The binder covers a surface of the target that is mostly loop and rich in proline, edged by a short stretch of helix and two strand residues. It offers greasy patches, exposed backbone and a few charged side chains. The target is the excalibur calcium-binding domain-containing protein from Kibdelosporangium, and the sequence shown may be one domain of it. The binder is a 92-residue minibinder. All structures and outcomes here are computed, not measured: they are likely, but no experiment has verified them.

Target sequence: MTSITPVVQSVSIPADLAGKTAAKVDQDLRALGLTILRYVSPDGTQVLPDPTWTVTSVDGAGSAARADSVIYIKVNKPAPPPPPKTTTKATLNPAPPKPPQPVAPPPAAAAYYKNCAAAKAAGAAPVRRGQPGYGSHLDRDGDGIGCER

Starting binder sequence: SMLKSIFEKMLKIVEEAHKKYPQYSEFFNVAKEIINNYIKKVENGEELDDEKIIEEFYAFPRSVYALGKDDDVYDRFMDLVNKYKDVRAAQQ

This is the structural model for those sequences.
Amino acid sequence: MTSITPVVQSVSIPADLAGKTAAKVDQDLRALGLTILRYVSPDGTQVLPDPTWTVTSVDGAGSAARADSVIYIKVNKPAPPPPPKTTTKATLNPAPPKPPQPVAPPPAAAAYYKNCAAAKAAGAAPVRRGQPGYGSHLDRDGDGIGCER
Amino acid sequence: SMLKSIFEKMLKIVEEAHKKYPQYSEFFNVAKEIINNYIKKVENGEELDDEKIIEEFYAFPRSVYALGKDDDVYDRFMDLVNKYKDVRAAQQ
């Protein structure tokens, strides 16, 4: 038994995430406190999704998960845009335009600490990257552990 | 090699962006894993799938830009994507 055994909250994963964009699913899961999100292609290969790609499934949808769980999100990409008619090295695989700013996600109200004093008073310190309540404002040296003092 | 140098510069940008947005730590850790795997492929002389790689490299700056309209990260990373494309086209 460790001297610190934080209570990790269980979070109900919505059952209706399929069909949403990667950006929307990411936003919705983070608003629930699920921050360790990994995206996979249909063959299980880890990918970096474009924010506009479609989610096909989320492991554990409709069930509870620990807030410190790794959540695997399966995505499909839309068909690529057609290539330009003129071909130069600058137009090969042309970059898509910058995306519009998405709607800002709501703050994670159940897991926000204004400063390290608040995190310590709630018994949440130290706050590790990927845990509810972690933020850059708490991890001053950027090593993945906030409020370690 | 030129490709390894490009990937290492991309990795540095990912690390800088990670410090700006530490709440998205897993996204940046995955990006680092992907780039490190490509560095290993270059070191081992393995084949590179340009269509997949360029797609991933577009996804990164677009995702970071969506977080906070970070033009600096977006423009610097996209310059490296263009350099990658130039190097690969010259190797054809």
């Amino acid at each position: 038994m460790t001297s610190i055994t934080p209570v990790v909250q269980s979070v109900s994963i919505p059952a209706d995430l399929a069909g949403k964009t990667a950006a929307k699913v990411d936003q919705d899961l983070r608003a629930l406190g699920l921050t360790i999100l990994r995206y996979v292609s249909p063959d299980g290969t880890q990918v970096l999704p474009d924010p506009t790609w479609t989610v096909t499934s989320v492991d554990g949808a409709g069930s509870a998960a620990r807030a410190d769980s790794v959540i695997y999100i399966k995505v499909n990409k839309p068909a690529p845009p057609p290539p330009p008619k003129t071909t130069t090295k600058a137009t090969l695989n042309p970059a898509p335009p910058k995306p519009p700013q998405p709607v800002a996600p709501p703050p994670a109200a159940a897991a926000y600490y204004k400063n390290c004093a608040a995190a310590k008073a709630a018994g949440a310190a130290p706050v590790r990257r990927g845990q509810p309540g972690y933020g850059s404002h708490l991890d001053r040296d950027g090593d993945g552990i906030g409020c370690e003092r | 090699s030129m490709l390894k140098s490009i990937f290492e510069k991309m990795l540095k940008i990912v690390e800088e962006a990670h410090k700006k947005y530490p709440q998205y730590s897993e996204f940046f850790n995955v990006a680092k894993e992907i780039i490190n795997n490509y560095i290993k492929k270059v070191e081992n002389g393995e084949e590179l799938d340009d269509e997949k790689i360029i797609e991933e490299f577009y996804a990164f700056p677009r995702s970071v830009y969506a977080l906070g309209k970070d033009d600096d990260v977006y423009d610097r990373f996209m310059d490296l994507v263009n350099k990658y494309k130039d190097v690969r086209a010259a190797q054809q």

In the starting model, three binder helices make most of the contacts. On helix 2, Phe27, Val30 and Ile34 pack on target Leu48, while Glu26 pairs with target Arg38. On helix 3, Tyr58 lies against target Asn93 to Pro96, and Arg62 reaches target Asp50 and the prolines around it. On helix 4, Asp71, Tyr74 and Asp75 gather around target Lys98. Each step below is compared with the running best, which at first is this starting design.

### Step 1: R62Q

The substitution R62Q, on helix 3, is expected to give a much weaker binder, and the running best stays as it is. Arg62 forms a salt bridge with target Asp50, packs on Pro51, Pro96 and Pro99, and its side chain hydrogen-bonds to the backbone of Pro97. With Gln62 the model no longer settles on a reliable placement. A likely reason is charge: glutamine is neutral and cannot replace the salt bridge.

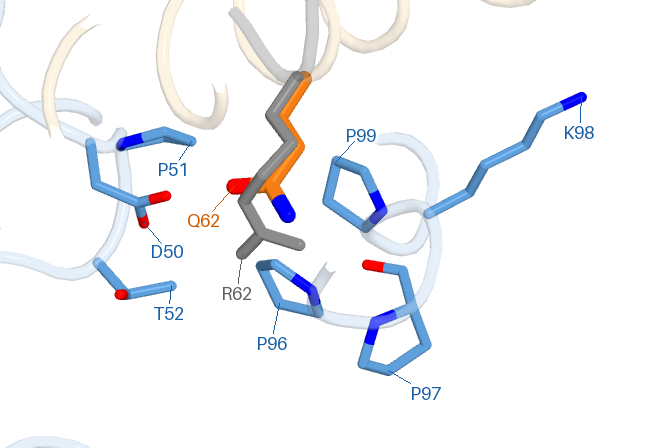
Close-up of R62Q, with the old side chain in gray, the new one in orange and target residues including Asp50, Pro51, Pro96, Pro97 and Pro99 in blue. These views use one predicted model apiece and draw its polar contacts as dashes; the discussion ignores those that don't recur across predictions.

### Step 2: A31V + R62Y

This pair scores far below the running best and is not kept. Ala31, on helix 2, only grazes target Leu48, whereas Arg62 holds the contacts described in step 1. The variant has no dependable pose, so its new contacts cannot be read. Tyrosine brings an aromatic ring to a proline-rich site but no positive charge for Asp50, which may matter here. The two substitutions are not separated.

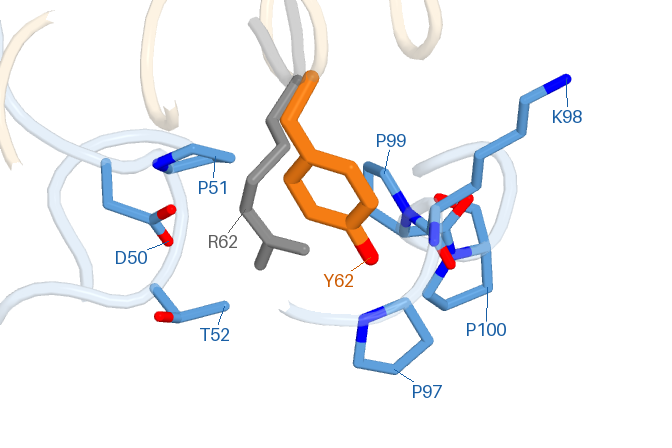
Close-up of R62Y, with target residues Asp50, Pro51, Pro97, Pro99 and Pro100 among those drawn.

### Step 3: Y58A

Computed binding goes down sharply with Y58A, and the running best is unchanged. Tyr58, on helix 3, packs on target Asn93, Pro94, Ala95 and Pro96, and its side chain hydrogen-bonds to the backbone of Asn93 and Ala95. The alanine variant yields no trustworthy interface. Alanine has neither the ring nor the hydroxyl, so the loss of both kinds of contact plausibly accounts for the drop.

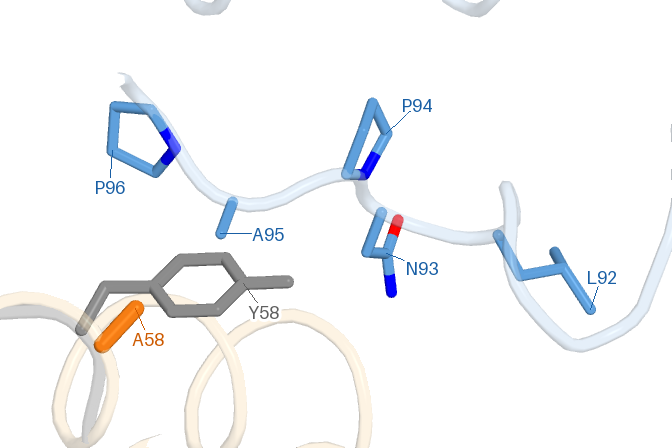
Close-up of Y58A beside target residues Leu92, Asn93, Pro94, Ala95 and Pro96.

### Step 4: Y74G

Y74G, on helix 4, comes out far behind in the prediction and is dropped. Tyr74 packs on target Lys98, a contact that looks modest on paper. With glycine, the predicted complex loses its definition altogether. Glycine has no side chain to cover Lys98, which is probably part of the explanation, though one lost contact seems small for so large a fall.

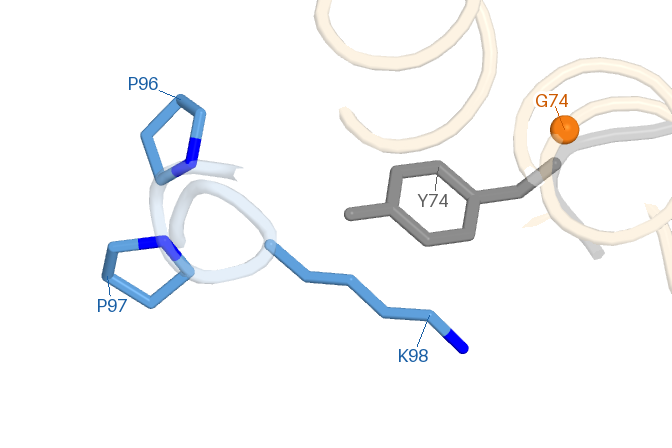
Close-up of Y74G, with target residues Pro96, Pro97 and Lys98.

### Step 5: A59L

A59L is expected to be a much weaker binder, so the running best stands. Ala59, on helix 3, already packs on target Leu48. Leucine is also nonpolar, yet the model cannot place the variant with confidence. Since the two differ mainly in size, the likeliest inference is that this spot has little room for a larger side chain.

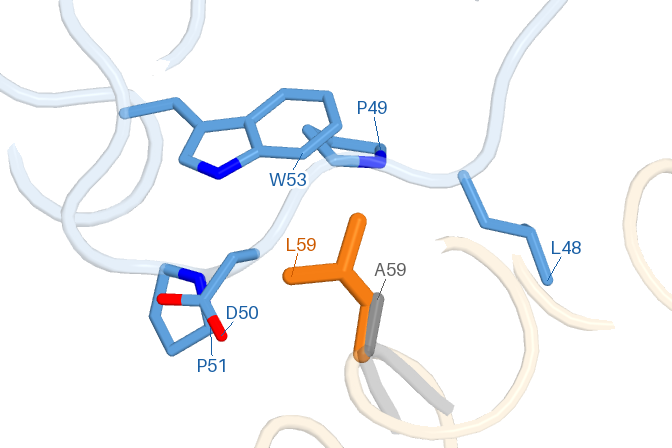
Close-up of A59L, with target residues Leu48, Pro49, Asp50, Pro51 and Trp53.

### Step 6: Q23S + K69G

Together, these two loop substitutions score above the running best, and both are carried forward. Residue 23 hydrogen-bonds to target Arg30 through its own backbone, and Ser23 keeps that bond. Lys69 packs on target Gln101, while Gly69 makes only slight contact with Gln101 and Pro102. The contacts do not explain the gain, and the pair leaves open which substitution brings it.

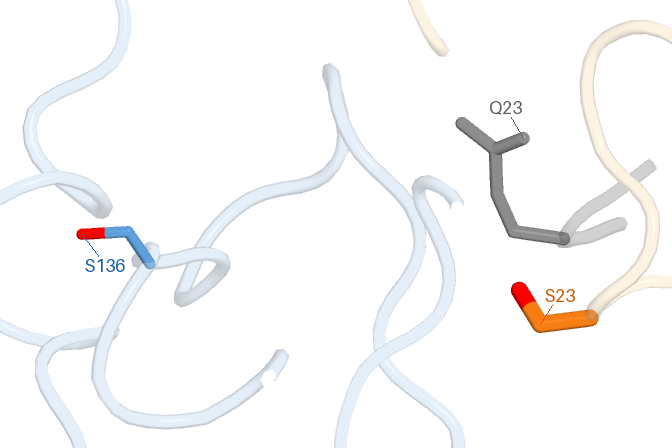
Close-up of Q23S, with target residue Ser136 drawn.

### Step 7: G68H

With G68H, at the helix 3 position just before Gly69, computed binding goes down, and the substitution is not kept. Gly68 lies at the margin of the interface, lightly touching target Pro102; His68 has no lasting contact with the target. Elsewhere, Ala66 gains packing on Pro99, but Asp75 loses its salt bridge with Lys98. That lost charge pairing may contribute to the decline.

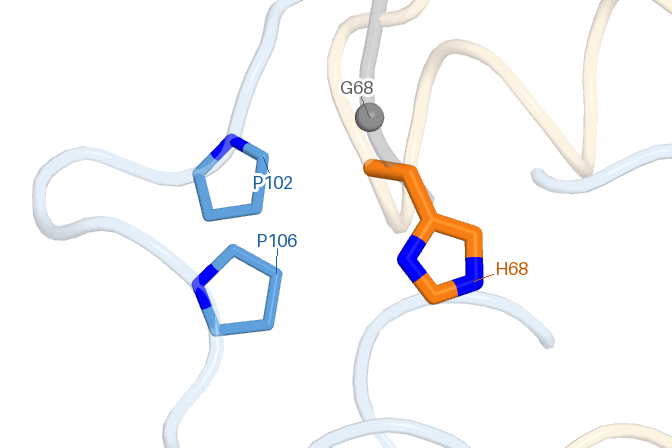
Close-up of G68H, with target residues Pro102 and Pro106.

### Step 8: V30L

V30L comes out far ahead in the prediction and becomes part of the running best. Val30, on helix 2, packs on target Gln46 and Leu48; Leu30 keeps both and adds Val47. Phe27 now also packs on Pro49, Ala31 on Leu48 and Ala66 on Pro51, while Glu33 gives up its hydrogen bond to Gln46. Leucine is larger than valine and equally nonpolar, which plausibly suits this greasy patch.

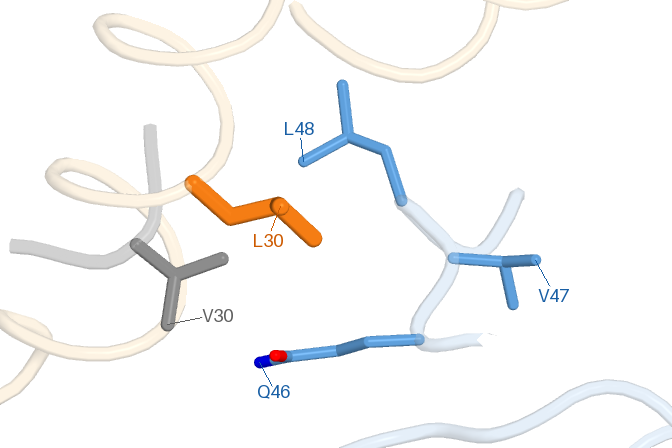
Close-up of V30L against target residues Gln46, Val47 and Leu48.

### Step 9: E51S + D86E

This pair is predicted to bind about as well as the running best, and it is not adopted. Glu51, on helix 3, sits loosely near target Pro80 and Asn93; Ser51 forms a backbone hydrogen bond to Asn93. Residue 86, on helix 4, has no steady contact in either form. Lys85 meanwhile loses its hydrogen bond to the backbone of Leu92, so one polar contact gained may offset one lost.

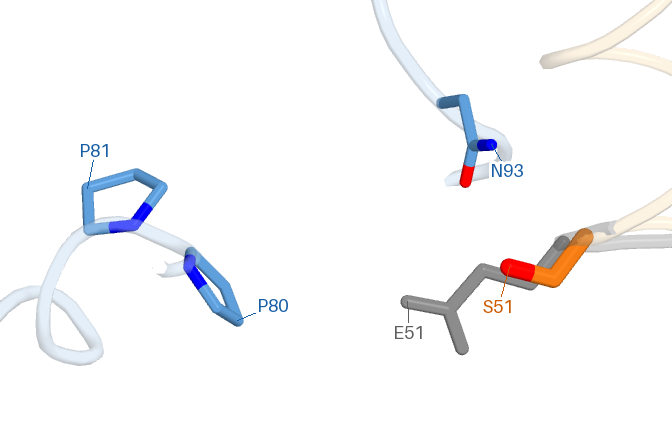
Close-up of E51S, with target residues Pro80, Pro81 and Asn93.

### Step 10: F27H + K85A

The double substitution scores far below the running best and is rejected. On helix 2, Phe27 packs on target Leu48 and Pro49; His27 keeps Leu48 but trades Pro49 for Tyr39. On helix 4, Lys85 packs on Leu92 and hydrogen-bonds to its backbone, and Ala85 does neither. Tyr58 also loses its bond to the backbone of Asn93. Histidine's greater polarity may fit poorly beside Leu48, but the two changes are not separated.

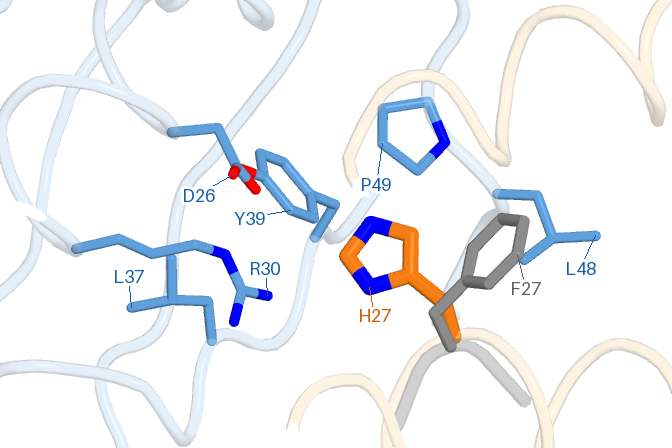
Close-up of F27H, with target residues Asp26, Arg30, Leu37, Tyr39, Leu48 and Pro49.

### Step 11: G68M + K85I

This combination is expected to be a stronger binder, and both substitutions join the running best. Met68 touches target Pro102 only lightly, much as Gly68 does, and Ile85 gives up the contacts of Lys85 with Leu92. The gains lie nearby: Ala66 packs on Pro99, and Leu67 on Ala23 and Asp26. Phe27 loses Pro49, and Ala31 loses Leu48. Neither new side chain explains the improvement directly, and credit cannot be divided.

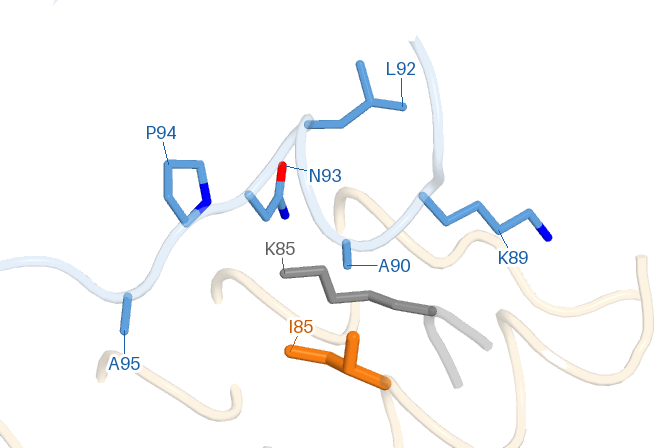
Close-up of K85I, with target residues Lys89, Ala90, Leu92, Asn93, Pro94 and Ala95.

### Step 12: P22F + I34W

Computed binding goes down with this pair, which is set aside. Residue 22, in a loop, has no steady contact before or after. On helix 2, Ile34 packs on target Leu48; Trp34 keeps that and adds Val47, while Phe60 also comes to pack on Leu48. More contact therefore accompanies a worse result, and the contacts do not say why.

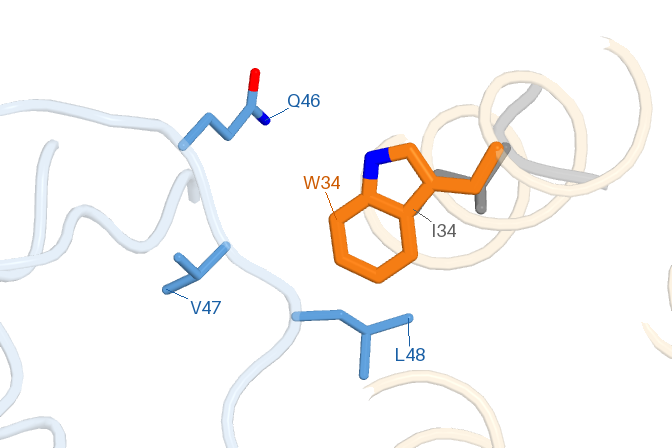
Close-up of I34W, with target residues Gln46, Val47 and Leu48.

### Step 13: E56T

E56T, on helix 3, comes out level with the running best, which is retained. Glu56 has only marginal contact with target Leu48, whereas Thr56 packs on it. At the same time Ala59 loses its own packing on Leu48. One contact seems to replace the other, consistent with the flat result.

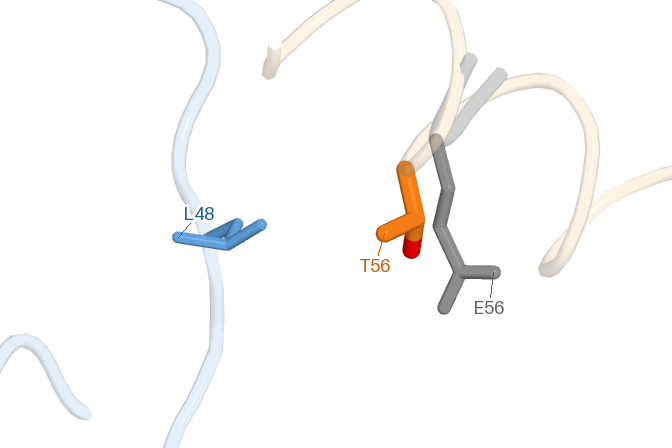
Close-up of E56T beside target residue Leu48.

### Step 14: A66R

A66R leaves predicted binding essentially unchanged and is not carried forward. Ala66, on helix 3, packs on target Pro51 and Pro99. Arg66 keeps both and adds Ala23 and Pro100, and Ala31 regains Leu48. The longer side chain is accommodated, but it finds no acidic partner, which may be why the extra packing brings no clear benefit.

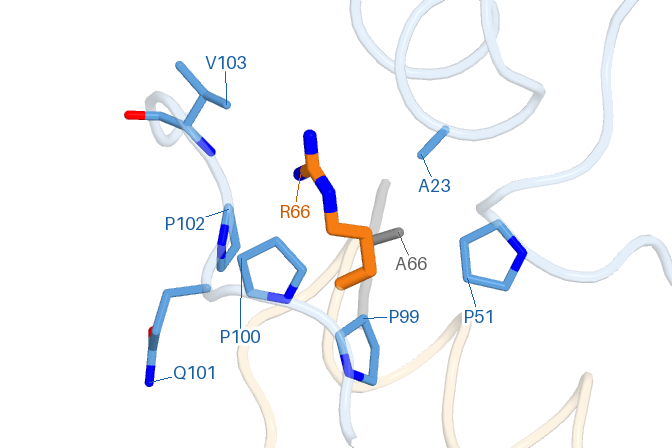
Close-up of A66R, with target residues Ala23, Pro51, Pro99, Pro100, Gln101, Pro102 and Val103.

### Step 15: F27M + D71E

This pair is predicted to perform on a par with the running best, which stays in place. Met27, on helix 2, makes only light contact with target Leu48, where Phe27 packs firmly. On helix 4, Glu71 preserves the salt bridge that Asp71 makes with Lys98, as expected from their shared negative charge.

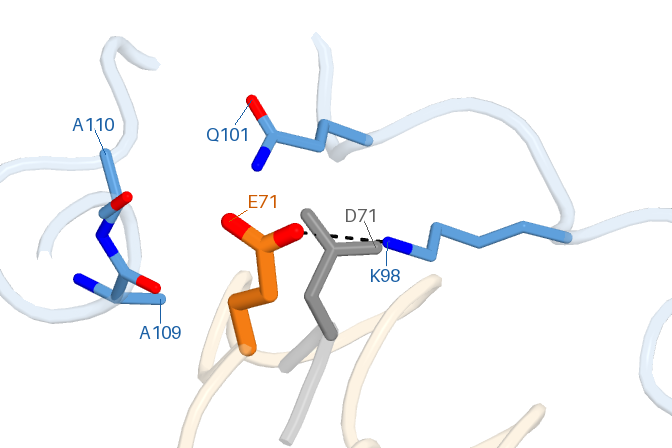
Close-up of D71E, with target residues Lys98, Gln101, Ala109 and Ala110.

### The overall best

The best design carries Q23S + V30L + K69G + G68M + K85I and is expected to be a much stronger binder than the starting design.

Final binder sequence: SMLKSIFEKMLKIVEEAHKKYPSYSEFFNLAKEIINNYIKKVENGEELDDEKIIEEFYAFPRSVYALMGDDDVYDRFMDLVNKYIDVRAAQQ

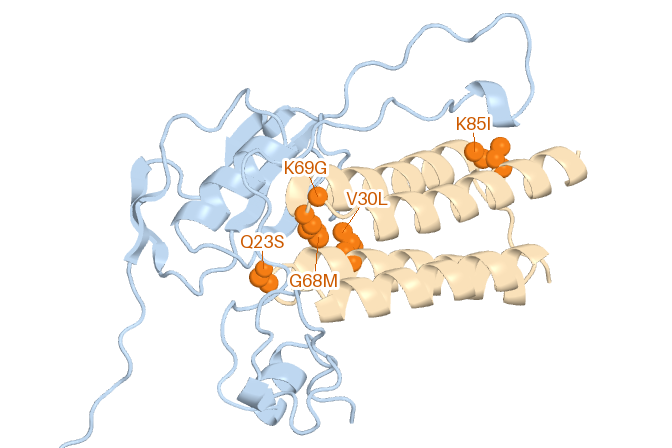
The whole final complex, with the target in pale blue, the binder in pale orange and the side chains that differ from the start as orange spheres.

### What this target wants from a binder

The predictions favor a positively charged side chain at 62, facing target Asp50 among the prolines; both neutral replacements do badly, one of them alongside A31V. They favor tyrosine at 58, against Asn93 to Pro96, and at 74, over Lys98, where alanine and glycine respectively fail.

Around target Leu48 they favor nonpolar side chains of the right size: leucine at 30, small alanine at 59, and isoleucine rather than tryptophan at 34, though that last comparison includes P22F. At 27, phenylalanine is the safe choice; methionine holds level alongside D71E, while histidine falls with K85A. An acid at 71 suits Lys98, and aspartate and glutamate seem interchangeable.

Positions 56 and 66 tolerate change without clear gain. At 68, histidine is unfavorable, while methionine belongs to a winning pair. The separate effects of residues 23, 69 and 85 remain unresolved. Above all, the predictions advise against removing the charge at 62, stripping the tyrosines at 58 and 74, or enlarging residue 59.